Student: The target is a universal stress protein from Ligilactobacillus: MKKYQVILVGVDGSKNAKEAVNKALELAKYSDAKLVLASVIKPYVSVGFGGPSLEVDSNSDDQMTNEERKHREEMLQKYAKEASQAGVTAETVVVIGSPKEELAKNLAQQYQADLIIVGATGLNRVEQVMIGSTASYVVRASKRDTLVVTSQA

The starting minibinder has 83 residues: SEEEERERRGREKAREFRELARGIDPNDLAAIGLLMISMVEAAKTAAEQRGLRVAYAEFLRAQGFPGADPDENVVLFPRRPGQ

Backbone model:
């Protein structure tokens, strides 16, 4: 396995995300790499008119987004503690935006990542994920190596 | 035996992957890796999944990349120089 210097991991709270963090820790230890634990929150929008609309309640959306940000920050701090206990330097980041664009482009460039790790399936609340959309985009759009963590049979 | 049948199923899945991958441009690493993911997620047994990962590692090595450990539940998409 190639040694990496900065590993960016997309974390959405799914079971797949925990496995992705565990794999990232293994690789970061092997490579003596910095780990960036990233969680991307999609903006809440009303879909009453088939997409983003002027009827989006910005006050309600801001409160829901702030609560989701707090939840995501707490989740990432838990993983950062695990990384620290394993001797891995870890940074956490929560952003609002498109998971696929943030991971493939913006965050990867901001942190100078040379590896992006994502799960094969995306976020769900504890239910089925949207299979392949984030991973599919990242593997095609990223200028960096990508590692996709799959389920185990 | 059950063990022999599981190993046969693993080899069968490896052959299925190679056959389907022949229809894909070998320079389209994303398409081949995504095929690999879809087949792994559909596989019913660890032996089938391992057979697929072995075949994918062979493919990556033939393309000049180090293959990932076939005992790991991962699919590597290495960046091609110069894209």

Where do they meet?

Tutor: Binder residues N73, V75 and F77 form backbone hydrogen bonds with target T150, V148 and T146, pairing strand with strand. The binder's second helix lays L34 against target S136 and V139, and I37 against V148 and T150. Binder E41 and Q49 hydrogen-bond to the target's tail, while D28 and E72 form salt bridges with target R140 and K23. All structures and outcomes here are computed predictions, untested by experiment.

Student: What does V75K, in the binder's strand, do?

Tutor: It gives a poorer predicted binder, so the start remains the incumbent, the best design so far. The backbone bond to target V148 survives, though binder F77 no longer packs against T146. Lysine may support the strand less well than β-branched valine.

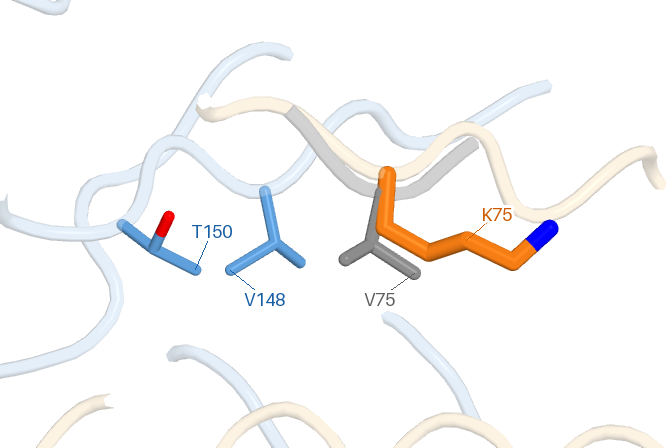
V75K beside target V148 and T150, with the old side chain gray, the new one orange and target residues blue. Dashes in these pictures mark polar contacts in a single prediction; some don't hold up in repeat predictions, and the text doesn't count them.

Student: And I37F, in the second helix?

Tutor: It comes out about level, and the incumbent stays. The ring keeps target V148 and T150 and also reaches A120, M130 and I131. However, binder L34 and V40 lose packing and E41 loses a hydrogen bond to S151, perhaps cancelling the gain.

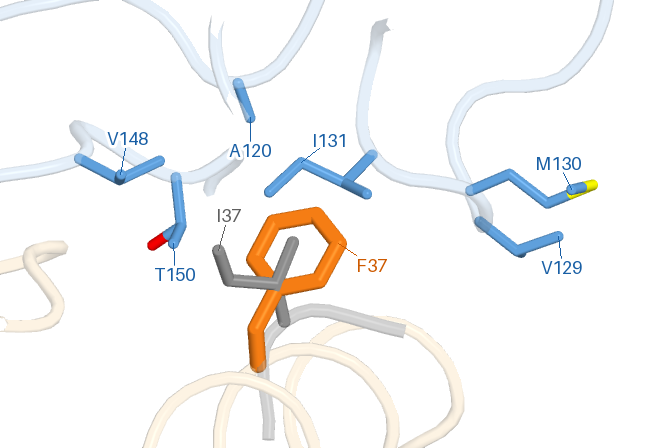
I37F among target A120, V129, M130, I131, V148 and T150.

Student: What about I37R?

Tutor: That design falls far behind in the prediction. Isoleucine rests on target V148 and T150, whereas with arginine the binder cannot be placed reliably. Burying a charge in this largely nonpolar patch is the likely problem.

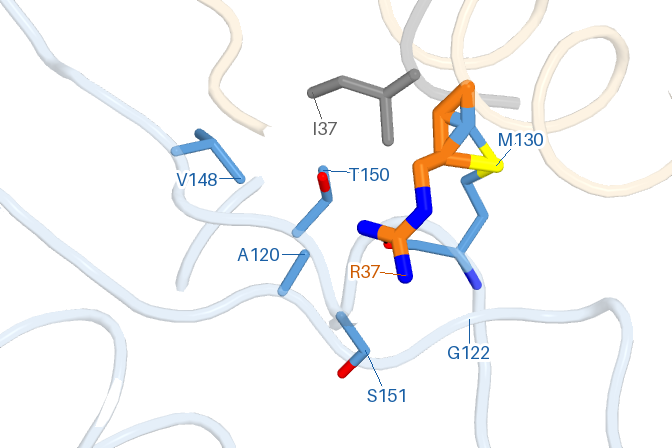
I37R with target A120, M130, V148 and T150.

Student: How does A43I fare, in the loop after that helix?

Tutor: It is expected to hurt greatly. Alanine only grazes target A153, and isoleucine finds no stable partner. Binder V40 leaves target T150 and Q49 loses its bond to S151, while binder S38 gains contact with M130 and I131. The extra bulk may shift the helix.

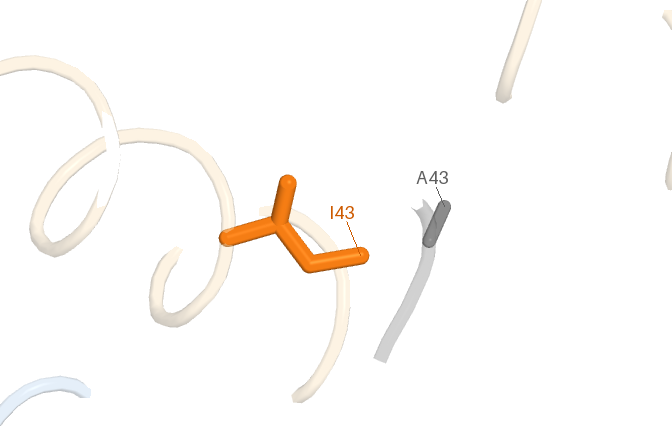
A43I, with the old binder overlaid on the new pose and no target residue near enough to draw.

Student: What if D28K reverses a loop charge?

Tutor: The prediction hardly moves. The salt bridge to target R140 disappears and lysine makes no lasting contact, which suggests that the bridge contributes little.

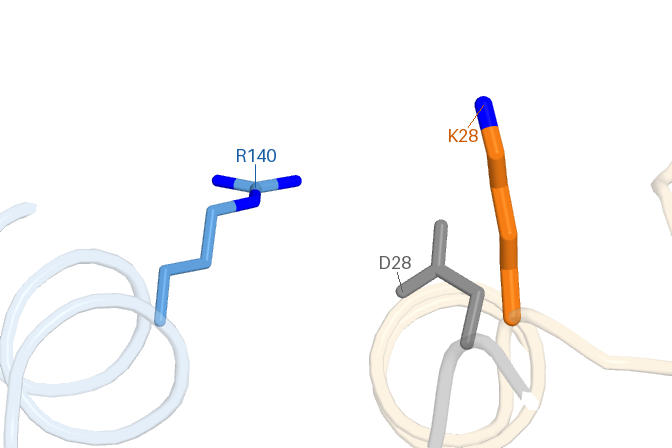
D28K near target R140.

Student: And I37N?

Tutor: It is a much poorer predicted binder. Asparagine only skims target I131, V148 and T150, and binder L34, V40 and E41 lose contacts too. A polar amide seems a poor substitute for hydrocarbon here.

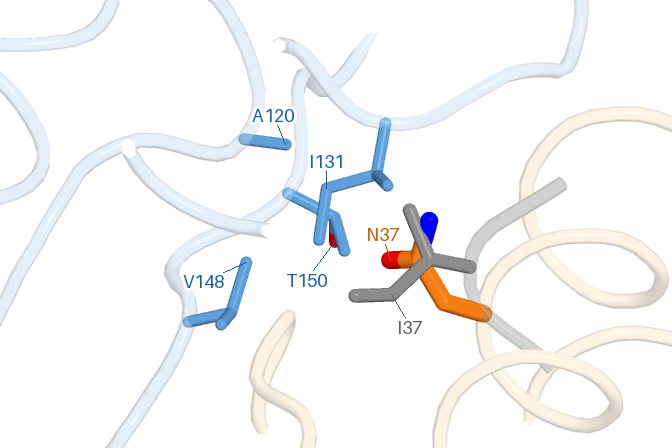
I37N with target A120, I131, V148 and T150.

Student: What about G67A, in the loop before the strand?

Tutor: It comes out ahead in the prediction and becomes the incumbent. Glycine has no steady partner, while alanine brushes target M1, and binder E41 now meets T150. These small changes explain little; alanine may help by limiting the loop's flexibility.

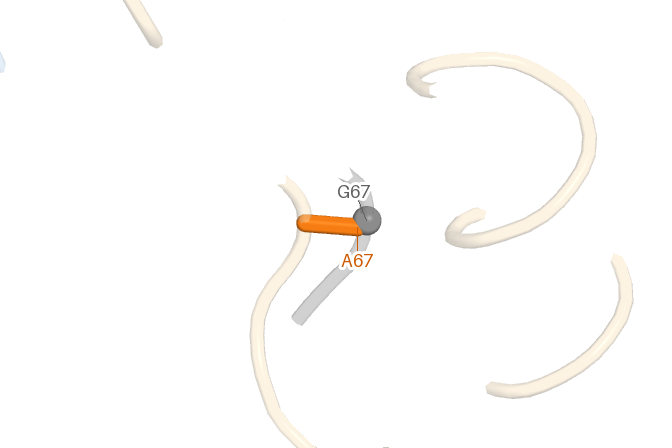
G67A, with no target residue near enough to draw.

Student: With G67A carried forward, what does S38N do?

Tutor: It makes no clear difference and is not kept. This second-helix position goes from grazing target I131 to resting against it, apparently to little benefit.

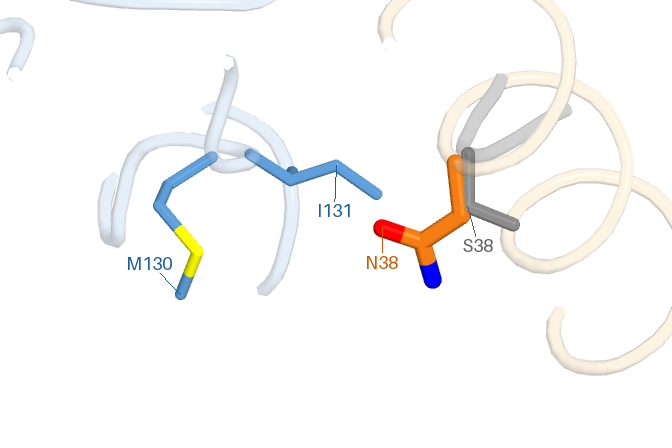
S38N beside target M130 and I131.

Student: And A68P, next to A67?

Tutor: This design is a better predicted binder, so the incumbent now carries G67A/A68P. Proline settles against target M1, which alanine only brushes, although binder E41 gives up T150. The ring may both supply nonpolar surface and stiffen the loop.

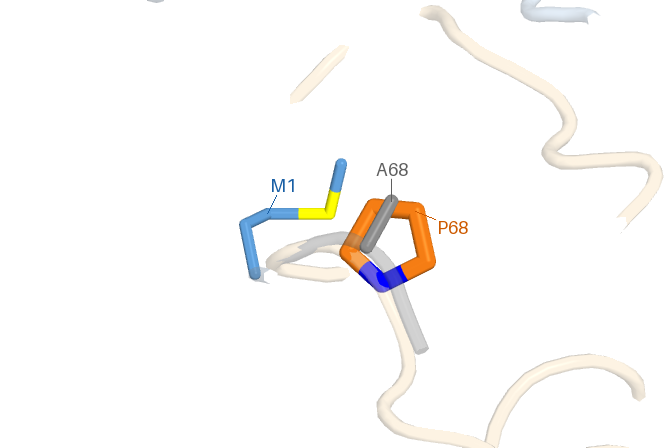
A68P beside target M1.

Student: How does I37V compare with that incumbent?

Tutor: They are roughly tied, so isoleucine stays. The shorter valine loses target T150 but keeps I131 and V148, and binder E41 picks up A120 and T150. Across the variants at 37, nonpolar character seems to matter more than size.

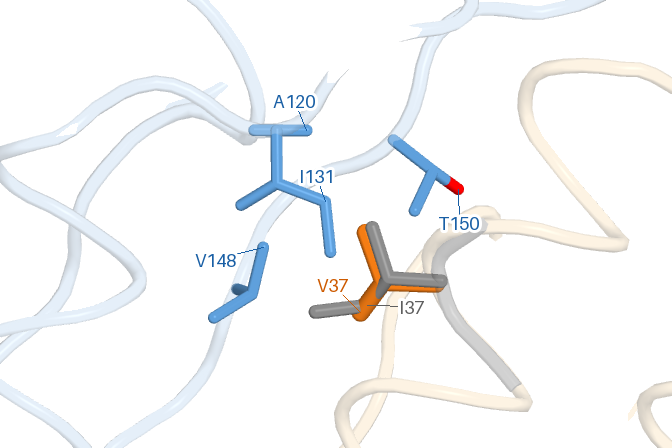
I37V with target A120, I131, V148 and T150.

Student: What does F77H do in the strand?

Tutor: The predicted result is about the same. Histidine loses packing against target T146 and V148 but keeps the backbone bond to T146. It still rests on V139 and adds a hydrogen bond to that residue's backbone, which may compensate.

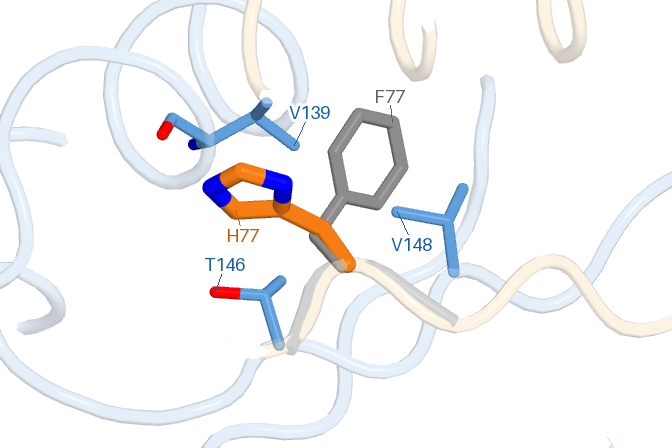
F77H with target V139, T146 and V148.

Student: And F77P?

Tutor: That mutation is expected to hurt. Proline lacks a backbone NH, and the pairing with target T146 vanishes along with most of the packing. Binder R79 also loses its bond to D145, and P68 leaves M1. Since histidine sheds some packing without penalty, broken strand pairing is the likelier cause.

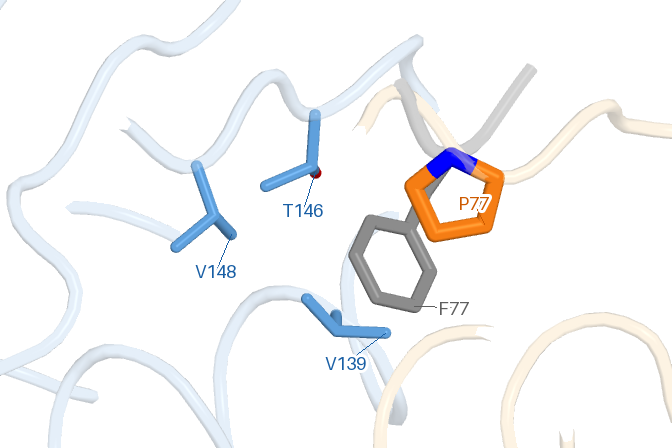
F77P with target V139, T146 and V148.

Student: What about R79K, in the loop after the strand?

Tutor: It draws level with the incumbent. Lysine still lies against target K143 and R144 and keeps the backbone bond to D145. It trades a hydrogen bond to the backbone of K143 for ones to V139 and S142, so either long, positive side chain appears to fit.

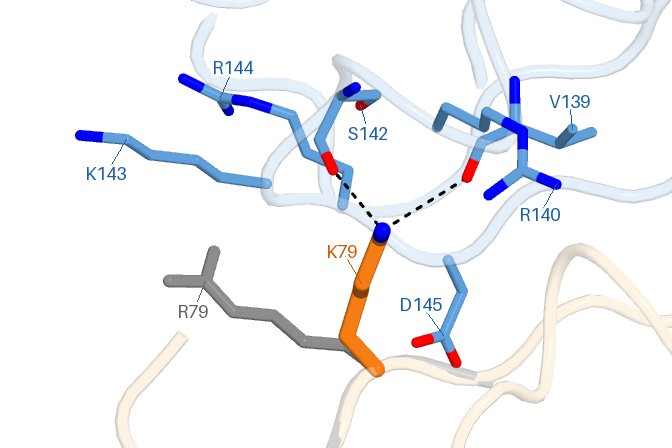
R79K with target V139, S142, K143, R144 and D145.

Student: And A46P, in the third helix?

Tutor: No real change is predicted. Proline sits more closely against target A153 than alanine does, but a contact with the very end of the chain may be worth little.

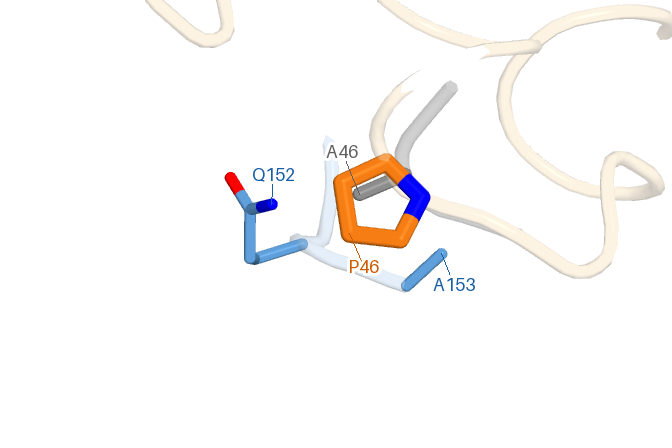
A46P near target Q152 and A153.

Student: How about A42G, ending the second helix?

Tutor: It comes out about even. Alanine's faint contact with target V129 goes, and binder L34 loses S136 while E41 gains T150. The methyl group looks dispensable.

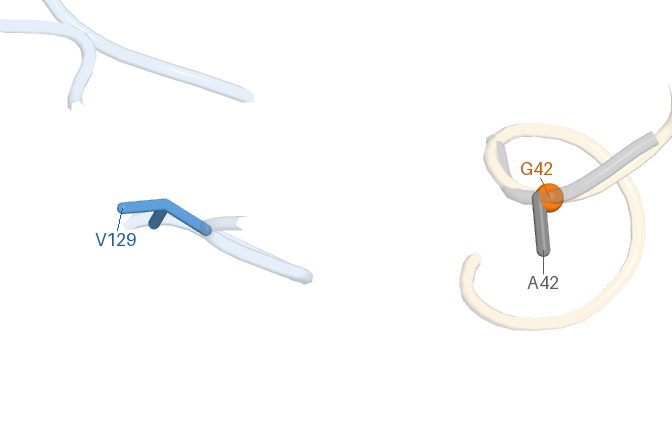
A42G near target V129.

Student: And F77M?

Tutor: It is expected neither to help nor to hurt, and the incumbent stands. Like phenylalanine, methionine lies against target V139, T146 and V148 and preserves the backbone pairing, so an aromatic ring seems unnecessary.

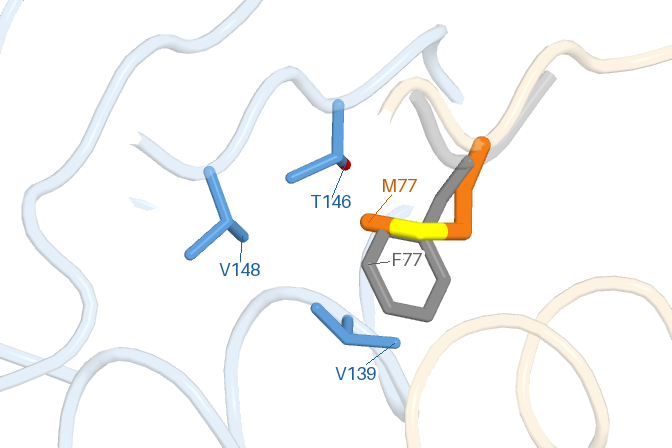
F77M with target V139, T146 and V148.

Student: Which design is best overall?

Tutor: G67A/A68P is a far better predicted binder than the start, with a confidently modelled interface. Its sequence is: SEEEERERRGREKAREFRELARGIDPNDLAAIGLLMISMVEAAKTAAEQRGLRVAYAEFLRAQGFPAPDPDENVVLFPRRPGQ

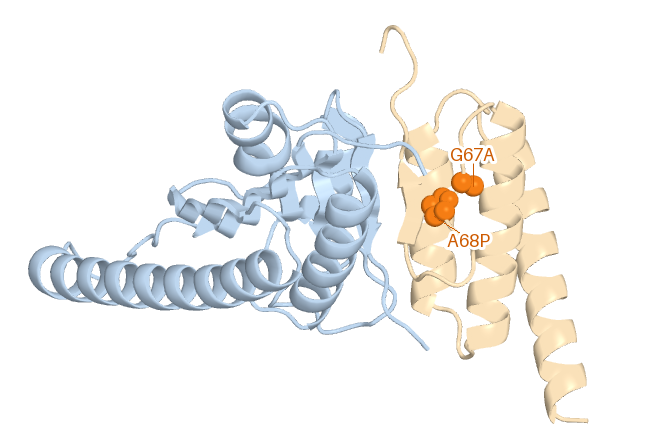
The final complex, with the target pale blue, the binder pale orange and the G67A/A68P side chains as orange spheres.

Student: So what does this target want from a binder?

Tutor: The predictions favor unbroken backbone pairing between binder residues 73 to 77 and target T146 to T150. Valine is preferred to lysine at 75, and 77 accepts phenylalanine, methionine or histidine. Binder position 37 needs a nonpolar side chain against target I131 and V148, with isoleucine, valine and phenylalanine all serving. Near target M1, the predictions favor alanine at 67 and proline at 68, possibly for a firmer loop.

Binder positions 28, 38, 42, 46 and 79 tolerate the mutations tried, and added contacts alone do not ensure a gain. The changes to avoid are arginine or asparagine at 37 and bulky isoleucine at 43 above all, then lysine at 75 and proline at 77.